User: The target is a DUF2188 domain-containing protein from Burkholderiales, and the site spans several strands and their adjoining loops.

Target sequence: MTVRYSFATRRGTFHIIPTRDGRWHAVFNDQSLGSYHTPAQAADDLAMGTTFSPGFDTSVLGISDDIGDWDRHPIAL

Starting minibinder: LPPGKSKAEAKKLLEDYNDEFLKQFSEYMAKAAAAEANGGDTSGFTPQQKELVEFIKDYQQMVQDIINAL

The two are predicted to dock like this:
């Protein structure tokens, strides 16, 4: 099953999206904030504030570093 | 397949679900398409915006491939 992840914050919703090359992208609005080998790595960086900056500090938004806390959305059945 | 669903119903559910997600990027994708039509001039786009456009195209293709395989 192929999935994407989302995490809603007061600044908006962050997404972690797979590509066919097996990588995962942290996304906010119209920007890719980084490419990762696993969705857990993307969640870690968003929670720590170590992605490419979307113009504000993501470490203070309550984003979970545990990918299991993110909303999971199937792309495939 | 989801229990109690035909292949056609499963395709419809996937299409609707993914279309709703993709709507939030539609303006960004339209701006990128206009730049490509204008000789590929992307001088108004940051690397982060260009990267987003590329992987949304990949995402759309991946979804279509999954739907076509149903």
């Amino acid at each position: 099953m192929t999935v994407r992840y989302s995490f809603a914050t007061r600044r908006g919703t962050f997404h972690i999206i797979p590509t066919r090359d097996g990588r995962w992208h942290a996304v906010f609005n119209d920007q890719s904030l980084g490419s990762y080998h696993t969705p857990a790595q993307a969640a870690d960086d968003l929670a720590m504030g170590t992605t490419f900056s979307p113009g504000f500090d993501t470490s203070v938004l309550g984003i979970s570093d545990d990918i299991g806390d993110w909303d999971r959305h199937p792309i495939a059945l | 397949l989801p229990p109690g669903k035909s292949k056609a119903e499963a395709k419809k559910l996937l299409e609707d679900y993914n279309d709703e997600f993709l709507k939030q990027f539609s303006e960004y994708m339209a701006k990128a398409a206009a730049a490509e039509a204008n000789g590929g001039d992307t001088s108004g786009f940051t690397p982060q915006q260009k990267e987003l456009v590329e992987f949304i195209k990949d995402y759309q293709q991946m979804v279509q491939d999954i739907i076509n395989a149903l």

How do they meet?

Advisor: All structures and binding effects here are computed, not measured. Binder helix 1 runs from the target's C-terminal tail past H15 to the loop at N29 and D30. Helix 2 reaches from target Q31 and S32 to R20 and the tail. Each candidate is made from, and compared with, the incumbent, the best design so far.

User: What does binder Q48A do?

Advisor: Computed binding drops sharply. In helix 2, Q48 rests against target Q31 and F52 and shares a backbone hydrogen bond with S32. The alanine candidate cannot be placed reliably, so lost side-chain packing is only an inference.

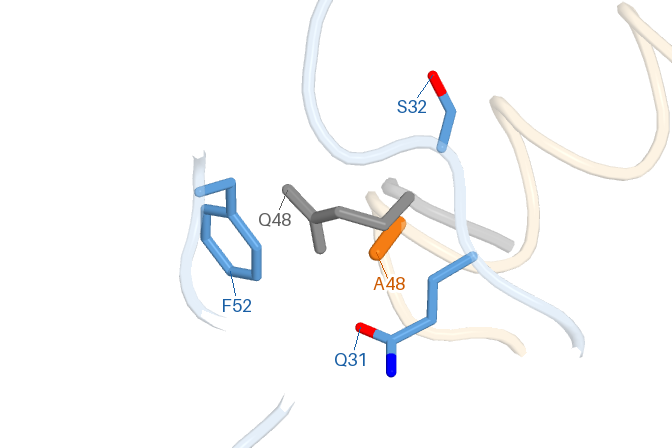
Q48A overlaid on the incumbent's pose near target Q31, S32 and F52, with the old side chain gray, the new one orange and target residues blue. Each close-up shows one of several predicted models, with close polar atoms joined by dashes; the text counts only contacts that most of the models share.

User: And L52N?

Advisor: It is predicted to weaken binding. This helix 2 leucine lies against target V27, D30 and Q31. Asparagine leaves the pose uncertain; its polar amide is probably a poor partner for the valine.

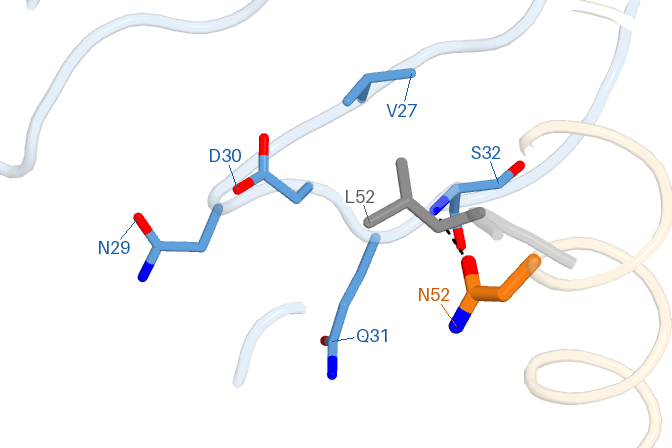
L52N beside target V27, N29, D30, Q31 and S32.

User: How does Q49R fare?

Advisor: Predicted binding is much weaker. Q49, on helix 2, touches and hydrogen-bonds to target D30. Arginine offers a complementary charge but yields no dependable pose, suggesting that fit matters more than charge here.

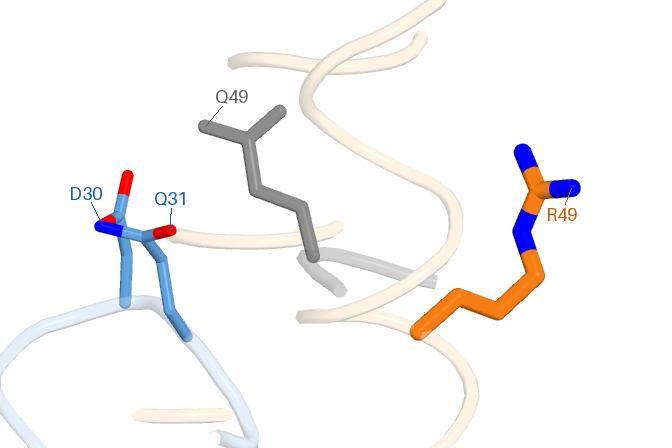
Q49R overlaid on the incumbent's pose near target D30 and Q31.

User: What about F21Q?

Advisor: Computed binding goes far down. The helix 1 phenylalanine sits against target R4, H15 and I17. Glutamine gives no trustworthy placement, plausibly because it cannot replace that broad nonpolar ring.

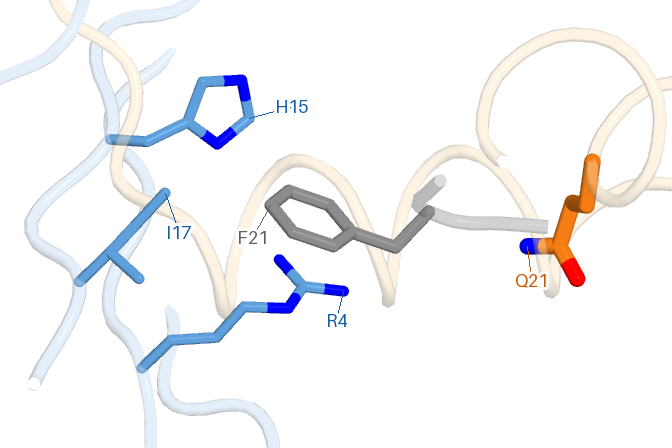
F21Q overlaid on the incumbent's pose near target R4, H15 and I17.

User: What happens with Y28L?

Advisor: It is predicted to strengthen binding greatly, and this candidate becomes the incumbent. On helix 1, tyrosine meets target N29 and D30, while leucine meets only D30. Binder M62 gains target T19, binder Y17 stops packing against P74, and binder F55 loses target I17 and V27. A smaller side chain may suit the loop, though the contacts do not explain so large a gain.

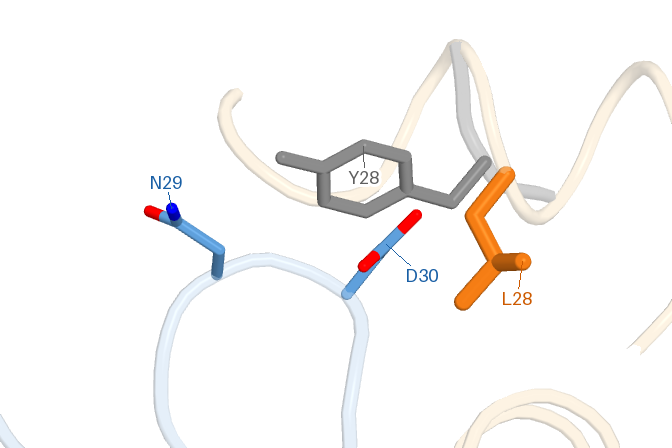
Y28L beside target N29 and D30.

User: And K5M?

Advisor: Computed binding goes up, so the mutation is kept alongside Y28L. The loop lysine has no consistent target contact. Methionine grazes target L77, and binder L13 now meets L77 too, perhaps giving the tail a more hydrophobic resting place.

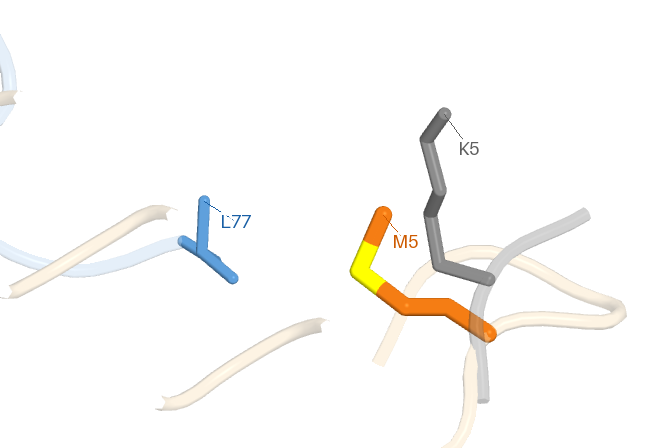
K5M near target L77, with the old binder overlaid on the new pose.

User: What does F55A do?

Advisor: Predicted binding is essentially unchanged, and the incumbent stays. The helix 2 ring contacts target T19, H25 and S32; alanine retains only H25. Binder E51 trades its S32 hydrogen bond for packing against H25 and S32, and binder L52 also reaches S32. Binder M62 loses target T19, and binder I66 loses I75. The neighbours' new contacts may offset the losses.

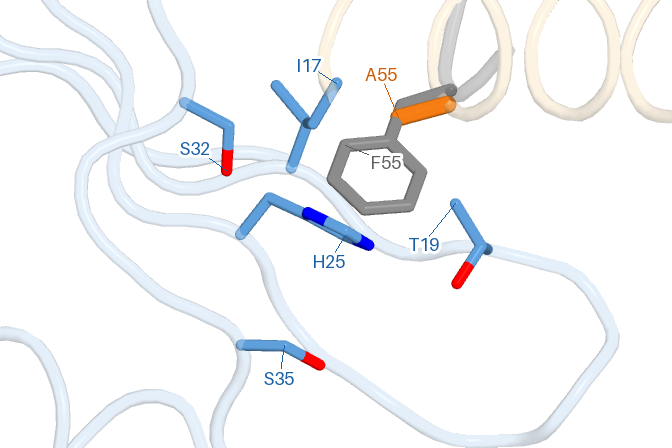
F55A among target I17, T19, H25, S32 and S35.

User: How about Y17I?

Advisor: Computed binding rises substantially, making this the incumbent. The helix 1 tyrosine hydrogen-bonds to the backbone of target P74, which isoleucine only brushes. Target I75 gains packing from binder N18 and loses it from binder I66. A smaller aliphatic residue may let the tail settle better against helix 1.

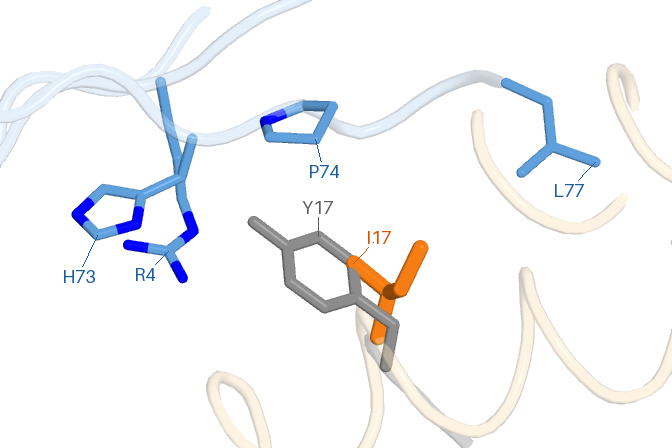
Y17I near target R4, H73, P74 and L77.

User: And D65Q?

Advisor: It is predicted to weaken binding severely. D65, on helix 2, forms a salt bridge with target R20. With glutamine the pose is uncertain, probably because a neutral amide cannot supply that charge pairing.

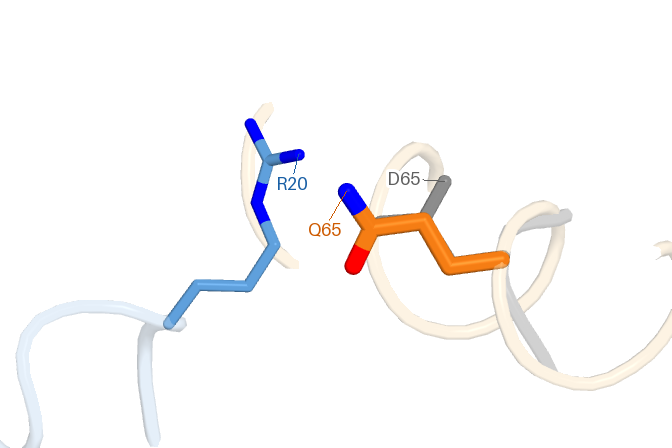
D65Q overlaid on the incumbent's pose near target R20.

User: What about I56Q?

Advisor: Modelled binding falls steeply. I56 only skims target I17, yet the glutamine candidate has no reliable placement. So light a contact explains little; the isoleucine may instead support helix 2 within the binder's fold.

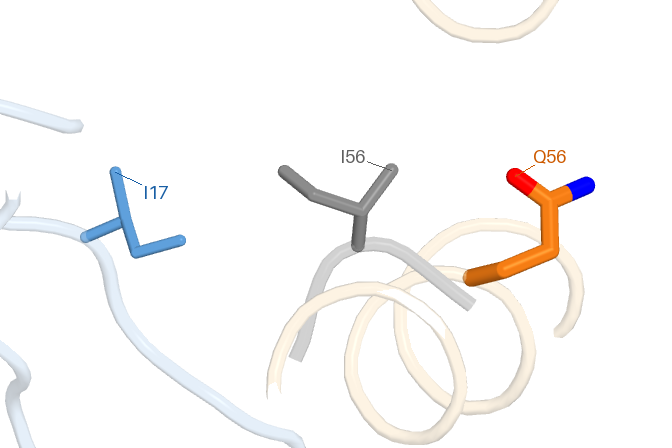
I56Q overlaid on the incumbent's pose near target I17.

User: What comes of F45L?

Advisor: Computed binding holds about level, and the mutation is not kept. Neither side chain at this loop position consistently reaches the target, which fits the outcome.

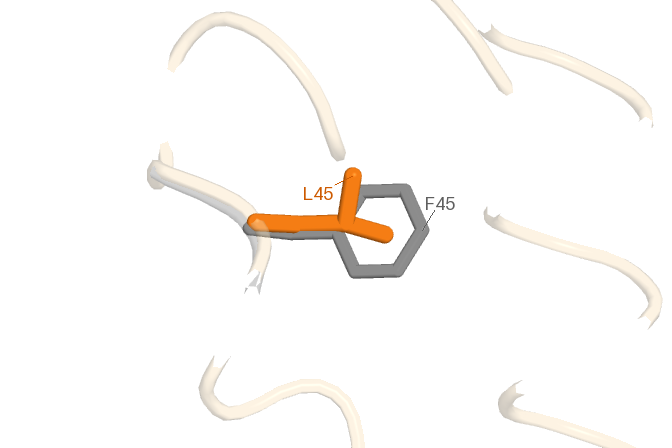
F45L, with no target residue close enough to draw.

User: And E51Y?

Advisor: A large loss of binding is predicted. The helix 2 glutamate hydrogen-bonds to target S32, while tyrosine leaves the pose unresolved. Since F55A loses that bond at no clear cost, the ring's bulk or the missing charge may be the problem.

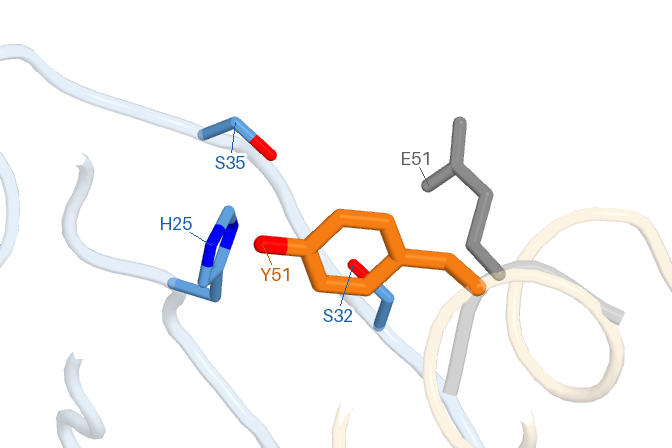
E51Y overlaid on the incumbent's pose near target H25, S32 and S35.

User: How does binder I17L compare?

Advisor: Predicted binding hardly moves, so isoleucine stays. Where it brushes target P74, leucine lightly touches R4, P74 and L77. Either medium-sized aliphatic residue seems to fit.

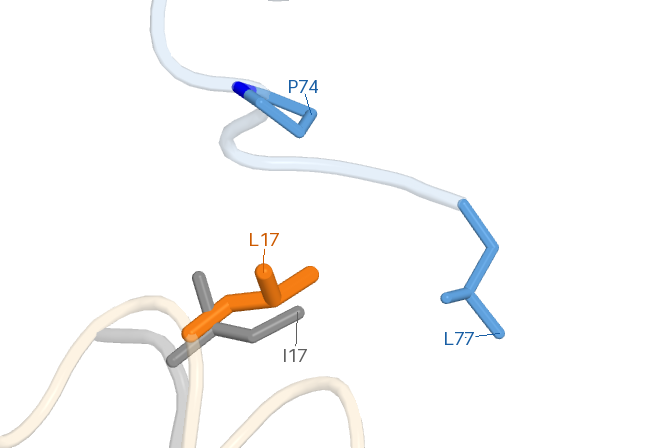
Binder I17L beside target P74 and L77.

User: What does Q48Y do?

Advisor: Computed binding goes down sharply. Tyrosine preserves glutamine's contacts with target Q31 and F52 and the backbone bond to S32. Elsewhere, binder P2 loses target L77, but that does not clearly explain the drop.

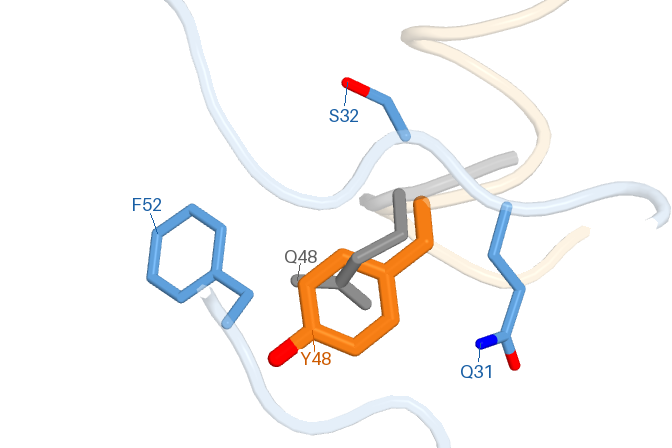
Q48Y beside target Q31, S32 and F52.

User: And Q48T?

Advisor: This mutation is predicted to weaken binding. Threonine keeps the same partners and adds a hydrogen bond to target Q31, so the contacts leave the loss unexplained. Glutamine's particular length and shape may matter, as alanine and tyrosine also fare worse.

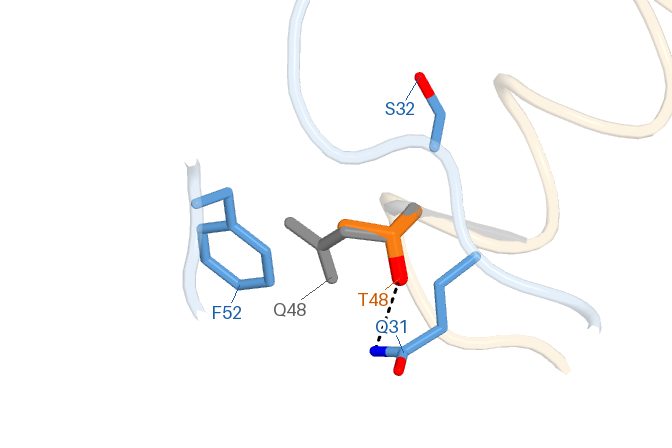
Q48T beside target Q31, S32 and F52.

User: What happens with I66W?

Advisor: Modelled binding is far weaker. Near the end of helix 2, isoleucine contacts target A76; tryptophan adds T2 and I75, and binder E51 gains packing against S32. However, binder N18, Y59 and M62 lose their packing against target I75, R4 and P18, respectively. The large ring may gain its contacts by displacing others.

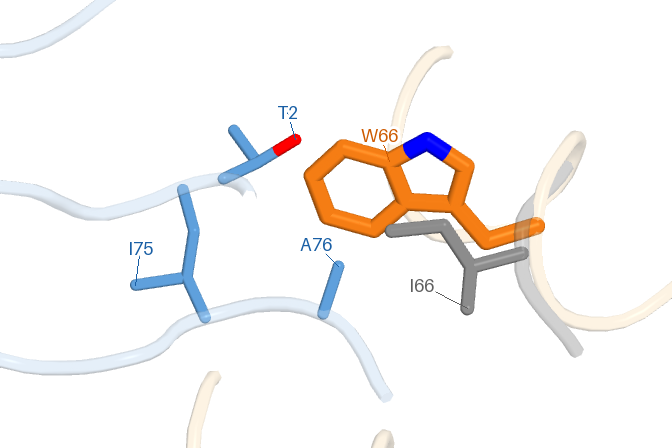
I66W near target T2, I75 and A76.

User: How about I56Y?

Advisor: Computed binding declines heavily. The incumbent's isoleucine grazes target I17, and the tyrosine candidate cannot be positioned with confidence. Together with I56Q, this suggests a need for a compact hydrophobic side chain.

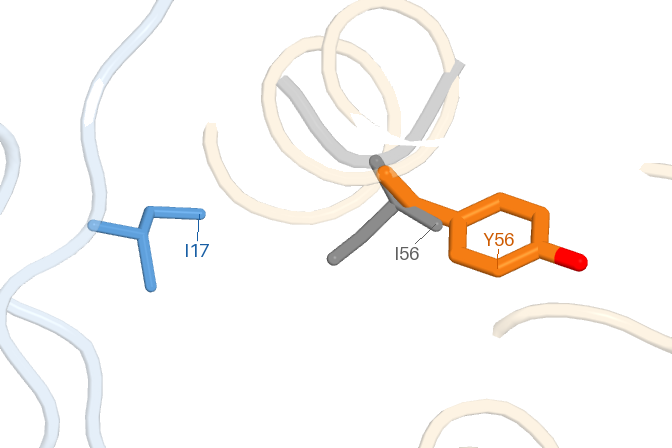
I56Y overlaid on the incumbent's pose near target I17.

User: Which design ranks highest overall?

Advisor: K5M+Y17I+Y28L, with a confidently modelled interface and predicted binding far stronger than the start's.

Its sequence: LPPGMSKAEAKKLLEDINDEFLKQFSELMAKAAAAEANGGDTSGFTPQQKELVEFIKDYQQMVQDIINAL

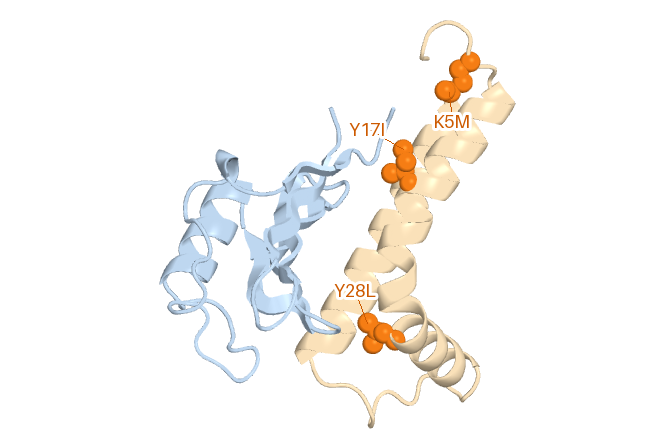
The whole final complex, with the target pale blue, the binder pale orange and the K5M+Y17I+Y28L side chains as orange spheres.

User: What does this target want from a binder?

Advisor: Across the strands, the predictions favor nonpolar side chains: binder F21 against target R4, H15 and I17, binder L52 against V27, and a compact I56. They favor specific polar partners too: binder Q48 at target Q31 and F52, Q49 at D30, E51 at S32, and an acidic D65 opposite R20.

Aliphatic residues are preferred to tyrosine at binder positions 17 and 28, and methionine to lysine at position 5, near the target's tail. Binder F45 tolerates leucine, and F55 tolerates alanine. The predictions argue against polar replacements at binder 21, 52 and 56, large rings at 48, 51, 56 and 66, shortening Q48, arginine at 49, and neutralizing D65.